# Sequence edits in a minibinder against a bacterial helix-turn-helix transcriptional regulator

The target was a bacterial helix-turn-helix transcriptional regulator.

Target sequence: MKNRIQRELEKKGKTIYYLHQKIGGNRTMVYNVVKGFSRATGPQREKIAAFLEVPEDELFDENGMAKK

Starting minibinder: MSKIEKIFKIYEEMDDEAAEEGYIIFMIPLFKFLAQYAGNGNANDPDNAPLDDEVVDKISADSFLKFLDRQFPGLPKLVEKYRKEVIAVLSPS

Predicted starting complex, target first:
Amino acid sequence: MKNRIQRELEKKGKTIYYLHQKIGGNRTMVYNVVKGFSRATGPQREKIAAFLEVPEDELFDENGMAKK
Amino acid sequence: MSKIEKIFKIYEEMDDEAAEEGYIIFMIPLFKFLAQYAGNGNANDPDNAPLDDEVVDKISADSFLKFLDRQFPGLPKLVEKYRKEVIAVLSPS
Repeated sequence: MKNRIQRELEKKGKTIYYLHQKIGGNRTMVYNVVKGFSRATGPQREKIAAFLEVPEDELFDENGMAKK
Repeated sequence: MSKIEKIFKIYEEMDDEAAEEGYIIFMIPLFKFLAQYAGNGNANDPDNAPLDDEVVDKISADSFLKFLDRQFPGLPKLVEKYRKEVIAVLSPS
């Protein structure tokens, strides 16, 4: 089941590949963060939220994990 | 959408169980194949390898799938259903 971050990417017609190209950082870590396998760092949450134009608290829980 | 994005989209749409293994058994071998085949990118640093459509256009689906089979004989069933999608993206028509 796709989580909120993935659904917002679909709304914009963008892939996680494109997101990584725009925010930088380690590609594997960005994929794991978006897929919900890994906790996002503060900077990652800020950059992803800014790209999607969605508040961080709608995308990530208190632990920095992607919300459903 | 570019071919490279379409290939990454195959991985992005894998279910959670397949996706944890799919990066290692599908995406990293793809990066290694691209680096070896086109002489482009850094096979030792596949997460940062630059990829573009000119490189992807040189890939034969047969060549890539044979390379995968040599790396991971008998590919796990979890990714086998995505082989058709790989062939579709890498085919010229």

All structures and outcomes were computed, with no laboratory measurement behind them.

## E5N+M14Q

The predicted consequence of E5N+M14Q for complex formation was a loss. Both edits placed amides in the binder's first helix, but neither the starting design nor the variant could be positioned reliably, so contacts offered no explanation. The starting design remained the incumbent, the best design so far.

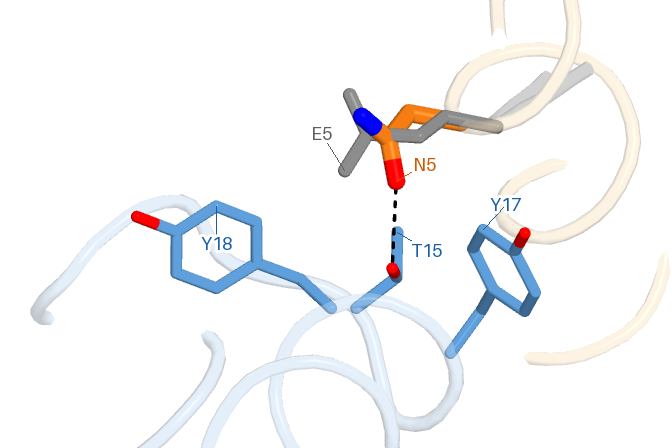
E5N near target Thr15, Tyr17 and Tyr18, with the old side chain gray, the new one orange and target residues blue. Throughout, dashed lines are the polar contacts of just the one model drawn; the text follows the consensus of the predictions, so the two can differ.

## E20D+P46E+P73K

Following E20D+P46E+P73K, predicted binding was enhanced, and the variant became the incumbent. A credible binding mode emerged, with binder Asp20 against target Phe37, binder Glu46 grazing target Arg27, and binder Lys73 making no persistent contact. Removing the prolines may have freed their loops, but no edit could be credited individually.

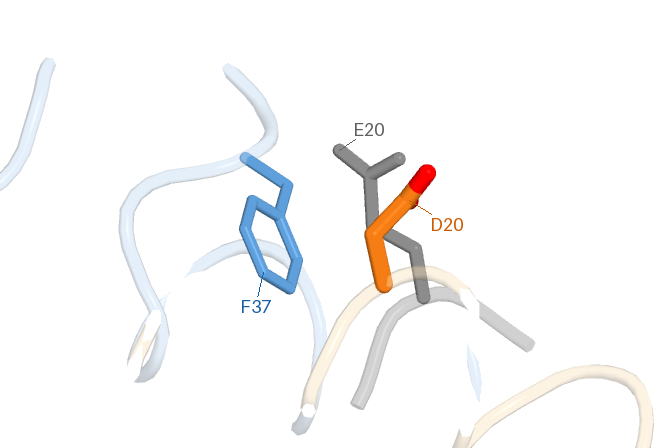
E20D beside target Phe37.

## F8W+F31K

For F8W+F31K, the computed verdict was a loss. Binder Trp8 retained the phenylalanine's contact with target Tyr17 and also reached Arg27, while binder Lys31 exchanged packing on target Arg27 for a hydrogen bond to Thr28. The binder shifted, its Tyr11 leaving target Tyr31 and Lys35. A lysine so near Arg27 may have been electrostatically unfavorable.

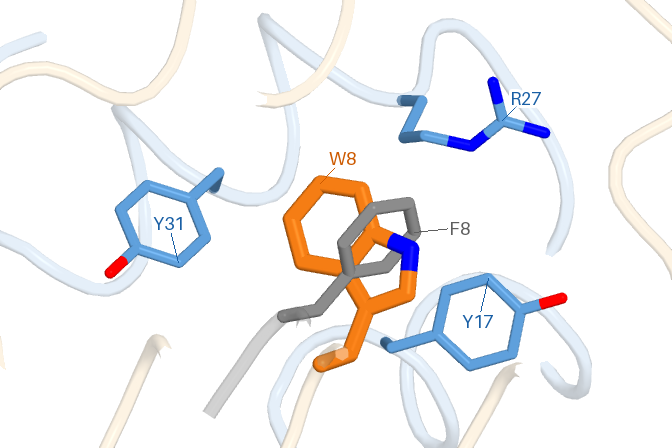
F8W with target Tyr17, Arg27 and Tyr31.

## E12M+A19F+D47Q

The E12M+A19F+D47Q variant's predicted affinity decreased sharply, and its placement became uncertain. Binder Glu12 had hydrogen-bonded to target Tyr31 and the backbone of Ile16 and Tyr17, and binder Asp47 to target Asn26 and Thr28. Losing these carboxylates was a plausible cause, although phenylalanine might also have crowded target Lys35 and Phe37, where binder Ala19 had rested.

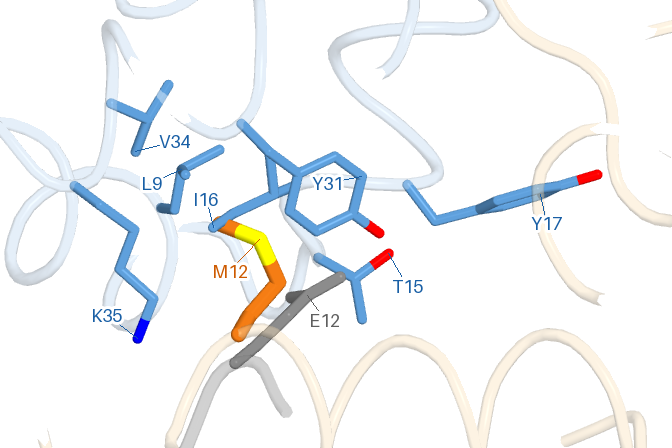
E12M laid onto the incumbent's pose, near target Ile16, Tyr17 and Tyr31.

## E5Y+F8W+L51F

With E5Y+F8W+L51F in place, predicted binding was weaker than for the incumbent, without a dependable pose. All three original residues had contacted target Tyr17, and binder Glu5 had also hydrogen-bonded to target Thr15. Larger aromatic groups may have overfilled this region.

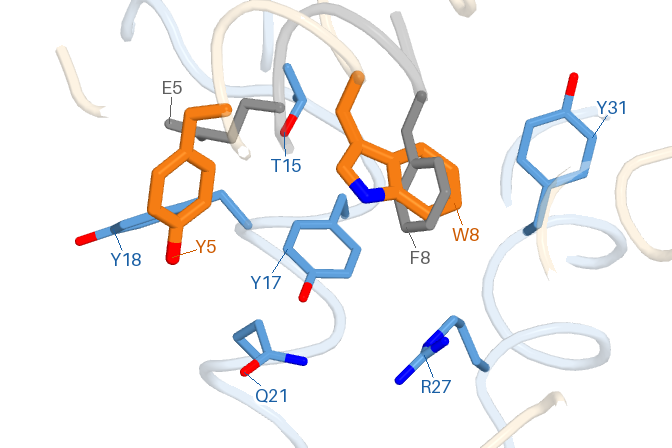
E5Y and F8W near target Thr15, Tyr17 and Tyr18.

## A49L

A49L brought a large predicted gain in complex formation and was carried forward. Like the alanine, binder Leu49 engaged target Arg27 only through a backbone hydrogen bond, suggesting an indirect effect, perhaps on loop shape. The binder moved, bringing its Glu5, Phe8 and Lys9 against target Tyr18, Tyr31 and Thr15, respectively, while its Met1 and Tyr11 lost contacts. A similar shift had accompanied F8W+F31K, so movement alone did not explain the gain.

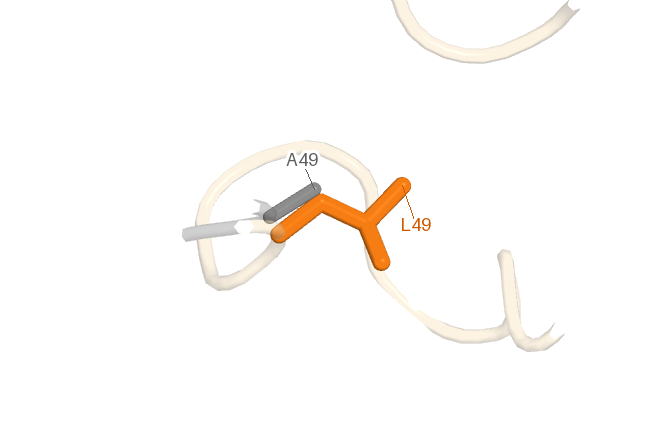
A49L, with no target residue close enough to be drawn.

## K9R+E21A

Following K9R+E21A, modelled binding was enhanced, and both edits were retained. Binder Arg9 lay against target Thr15, as the lysine had, while binder position 21 had no lasting contact before or after. Alanine may have stabilized the helix, but the contacts did not account for the improvement.

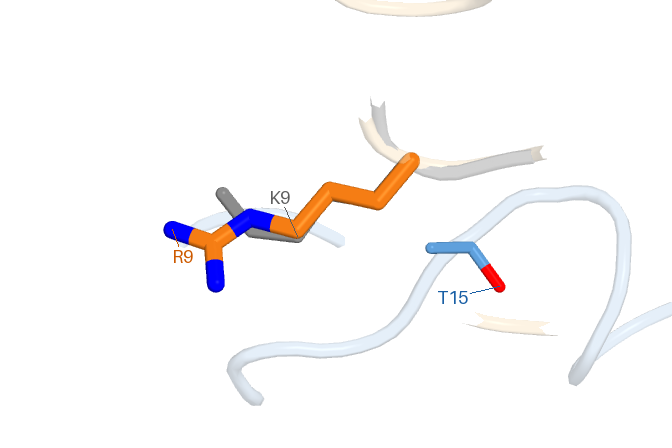
K9R beside target Thr15.

## E5N+D20Y+L51R

The computed verdict on E5N+D20Y+L51R was a heavy loss, with no reliable placement. Binder Glu5 had spanned target Thr15, Tyr17 and Tyr18, and binder Asp20 had hydrogen-bonded to the backbone of target Met1. Asparagine offered less reach and tyrosine no carboxylate, while arginine introduced a potentially repulsive charge where binder Leu51 had rested against target Arg27.

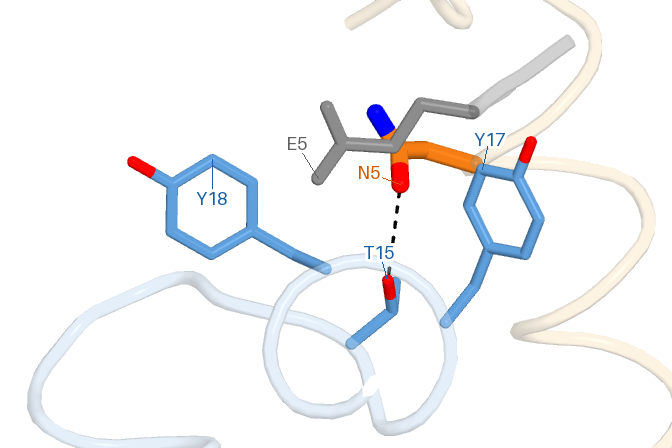
E5N near target Thr15, Tyr17 and Tyr18.

## E12F

The E12F variant's predicted affinity fell steeply, and the complex was no longer well defined. Phenylalanine could not reproduce the hydrogen bonds from binder Glu12 to target Tyr31 and the backbone of Ile16 and Tyr17. This single edit isolated the importance of Glu12, whose carboxylate probably suited the free backbone amides at the start of a target helix.

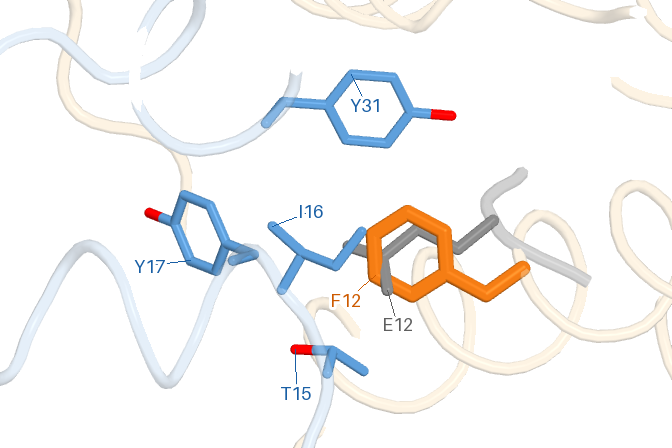
E12F with target Thr15, Ile16, Tyr17 and Tyr31.

## E5F+F31L+L49I

With E5F+F31L+L49I in place, predicted binding was far weaker and the pose uncertain. Binder Phe5 lacked the group that had hydrogen-bonded to target Thr15, and binder Leu31 removed a ring that had covered target Arg27, Thr28 and Tyr31. Branching at binder Ile49 might also have disturbed the backbone bond to target Arg27.

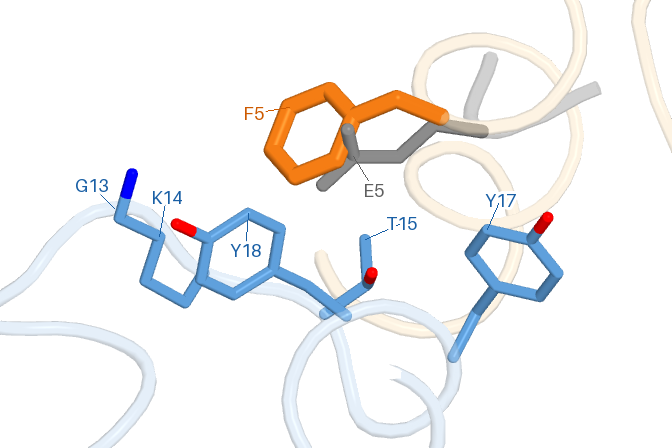
E5F laid onto the incumbent's pose, near target Thr15, Tyr17 and Tyr18.

## E12Y+D47E+L51D

E12Y+D47E+L51D caused a large predicted loss in complex formation, leaving no trustworthy pose. Given E12F, an aromatic replacement for binder Glu12 could have sufficed. The effects of lengthening binder Asp47, bonded to target Asn26 and Thr28, and of replacing binder Leu51 beside target Arg27 therefore remained unresolved.

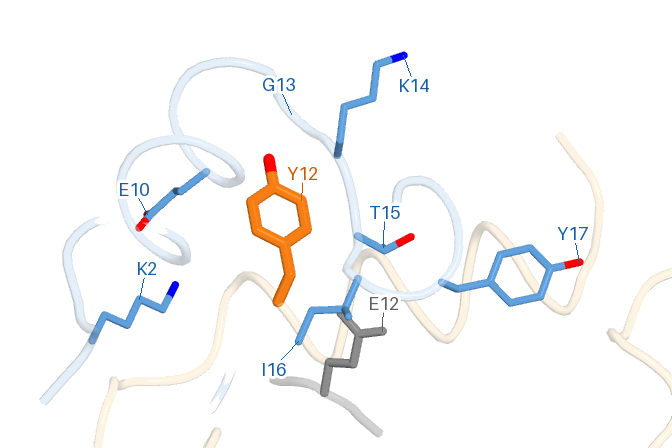
E12Y laid onto the incumbent's pose, near target Thr15, Ile16 and Tyr17.

## I28R+P92S

Following I28R+P92S, predicted binding was essentially unaltered, and the incumbent stood. Binder Arg28 leaned on target Thr28 as isoleucine had, presumably through its aliphatic stem. Neither proline nor serine at binder position 92 consistently touched the target.

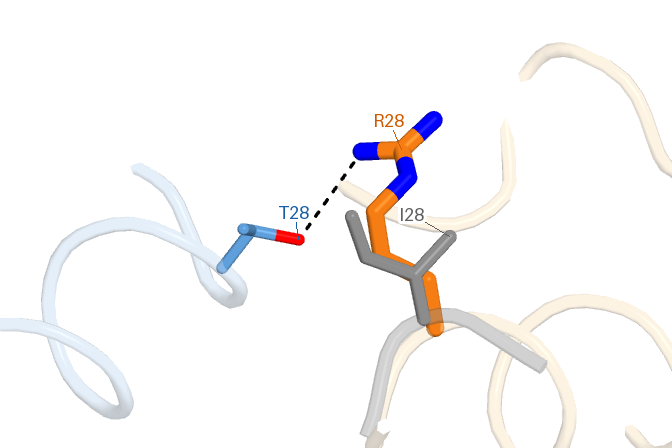
I28R beside target Thr28.

## E12R+E46Y+D47M

For E12R+E46Y+D47M, the computed verdict was a severe loss, and the binder could not be placed reliably. Arginine reversed the charge of binder Glu12, and methionine removed the polar group linking binder Asp47 to target Asn26 and Thr28. Binder Glu46 had bonded to target Arg27 through its backbone, making its replacement a less obvious cause.

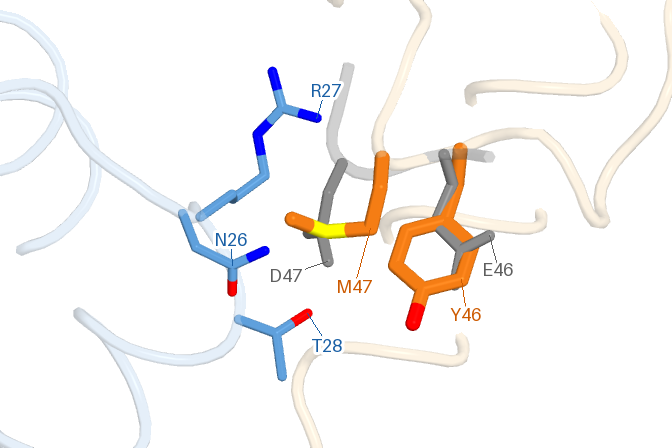
D47M and E46Y laid onto the incumbent's pose, with target Asn26, Arg27 and Thr28.

## F8K+F31Y+L51Y

The F8K+F31Y+L51Y variant's expected affinity decreased greatly, with no well-defined complex. Lysine removed the ring of binder Phe8 from target Tyr17 and Tyr31. The tyrosines added bulk and polarity where binder Phe31 and Leu51 had met target Arg27. Together, the edits probably disrupted a closely fitted nonpolar surface.

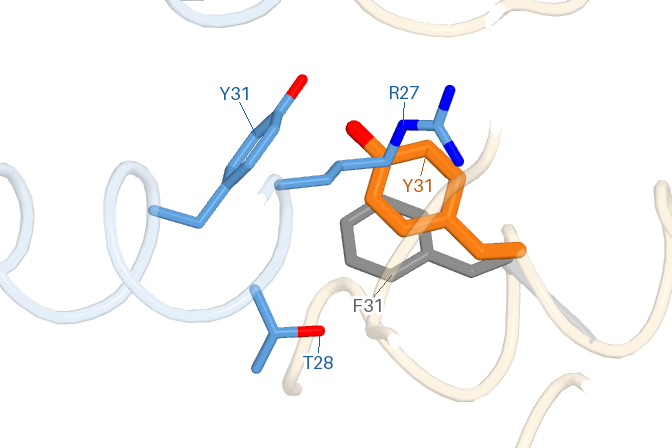
F31Y laid onto the incumbent's pose, with target Arg27, Thr28 and Tyr31.

## A19E+L30F+E46A

With A19E+L30F+E46A in place, predicted binding was stronger, and the variant became the incumbent. Binder Glu19 formed a salt bridge with target Lys35, where the incumbent's alanine had made no stable contact. Binder Ala46 preserved the backbone bond to target Arg27, and binder position 30 still lacked a regular partner. The salt bridge was a plausible contributor, though never tested alone.

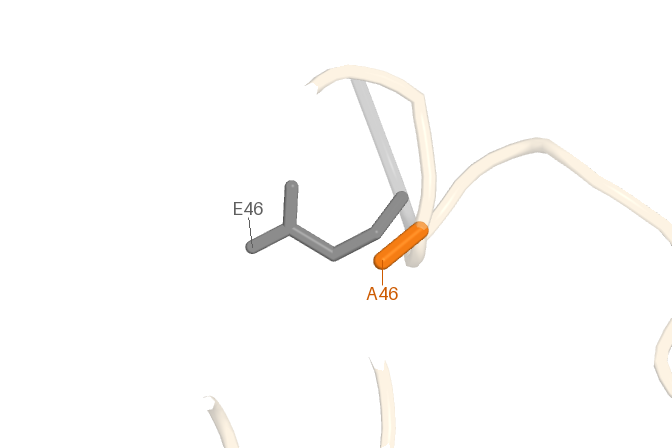
E46A, with no target residue close enough to be drawn.

## I28A+L49V+A61P

I28A+L49V+A61P made no appreciable difference to predicted complex formation and was not retained. Binder Ala28 gave up isoleucine's contact with target Thr28, suggesting that it was dispensable. Binder Val49 kept the backbone bond to target Arg27, showing that a β-branched residue could be accommodated, and binder position 61 remained without a steady contact.

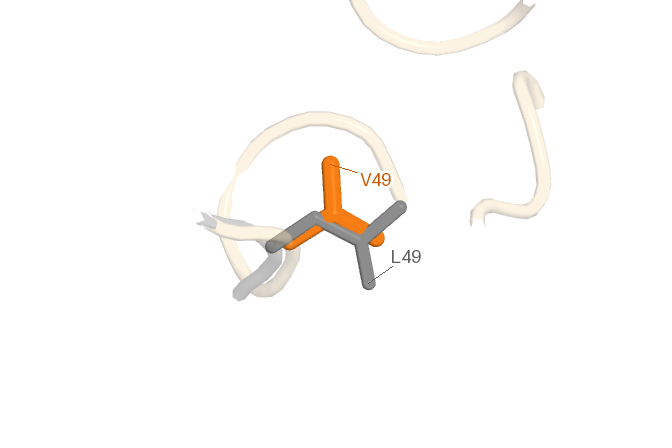
L49V, with no target residue close enough to be drawn.

## I4Y+E5I+L51W

Following I4Y+E5I+L51W, modelled binding was greatly reduced and the pose became unreliable. Binder Ile5 could not replace glutamate's hydrogen bonds to the side chain and backbone of target Thr15. Binder Ile4 and Leu51 had both contacted target Tyr17, where large rings may have fitted poorly.

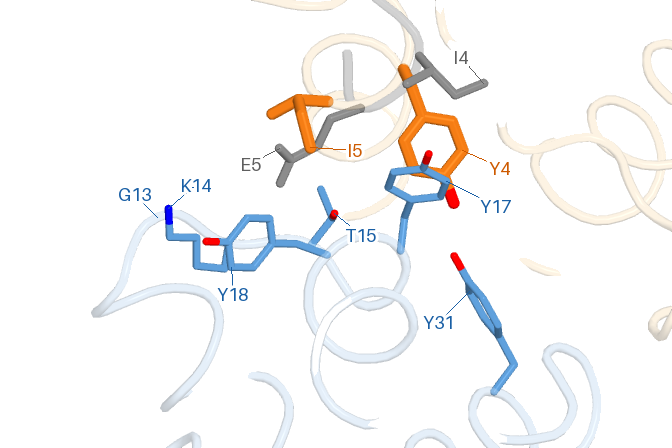
E5I and I4Y laid onto the incumbent's pose, near target Thr15, Tyr17 and Tyr18.

## E5D+E12Y+I28L

The computed verdict on E5D+E12Y+I28L was a large loss, without a credible placement. Tyrosine again removed the binder Glu12 carboxylate from target Ile16, Tyr17 and Tyr31, and shortening binder Glu5 may have strained its bonds to target Thr15. Binder position 28, beside target Thr28, had tolerated greater changes and seemed less likely to be responsible.

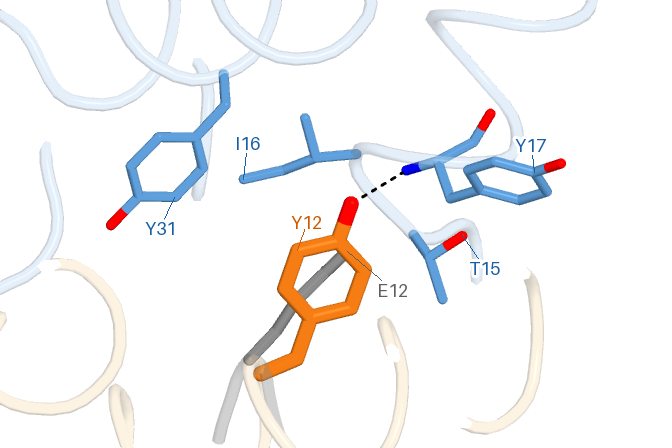
E12Y with target Thr15, Ile16, Tyr17 and Tyr31.

## E5D+F8T+D20E

The E5D+F8T+D20E variant's predicted affinity decreased substantially. Binder Asp5 lost the bonds to target Thr15 and only brushed Tyr17, while binder Thr8 retained target Tyr17 but lost Tyr31. Binder Glu20 skimmed target Met1 without aspartate's hydrogen bond. Both acids kept their charge, suggesting that side-chain length mattered, although the loss of the ring confounded this inference.

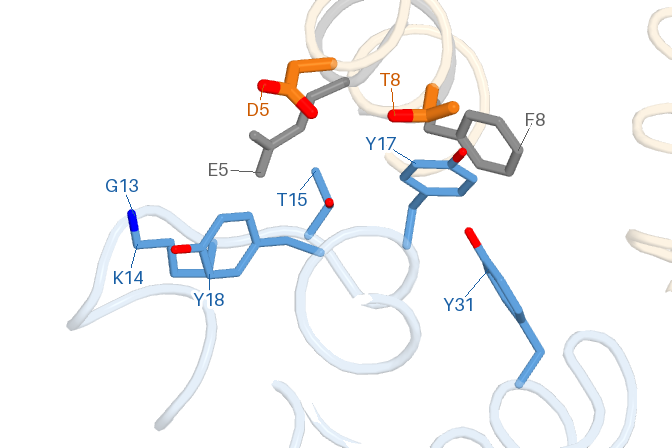
E5D and F8T near target Thr15, Tyr17, Tyr18 and Tyr31.

## The final design

The best design carried K9R+A19E+E20D+E21A+L30F+P46A+A49L+P73K. Its predicted binding was far better than that of the starting design, and its interface was modelled with confidence.

Final sequence: MSKIEKIFRIYEEMDDEAEDAGYIIFMIPFFKFLAQYAGNGNANDADNLPLDDEVVDKISADSFLKFLDRQFKGLPKLVEKYRKEVIAVLSPS

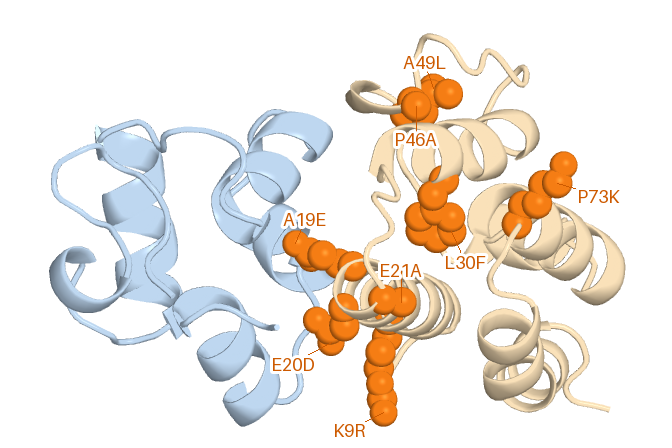
The final complex, with the target pale blue, the binder pale orange and side chains differing from the start as orange spheres.

## What the predictions favored

The predictions favored acidic residues along the binder's first helix. Glu12, bonded to target Tyr31 and the backbone of Ile16 and Tyr17, was the clearest requirement. Binder Glu5 appeared to need both its length and its carboxylate to engage target Thr15. Binder Asp15, Asp16 and Glu19 paired with target Lys35, and binder Asp20 bonded to the backbone of target Met1.

Nonpolar packing came from binder Ile4 and Phe8 at target Tyr17, binder Phe8, Met27 and Phe31 at target Tyr31, and binder Phe31 and Leu51 at target Arg27. In the binder's loop, Asp47 bonded to target Asn26 and Thr28, while positions 46 and 49 held target Arg27 through their backbones. Leucine at 49 was strongly favored over alanine, with valine apparently tolerated. Binder position 28 was permissive.

The predictions argued against replacing binder Glu12, shortening or neutralizing Glu5, exchanging Phe8, Phe31 or Leu51, and placing positive charge against target Arg27. Only the first warning rested on an isolated edit, and the value of Asp47 remained uncertain because it was always changed together with Glu12.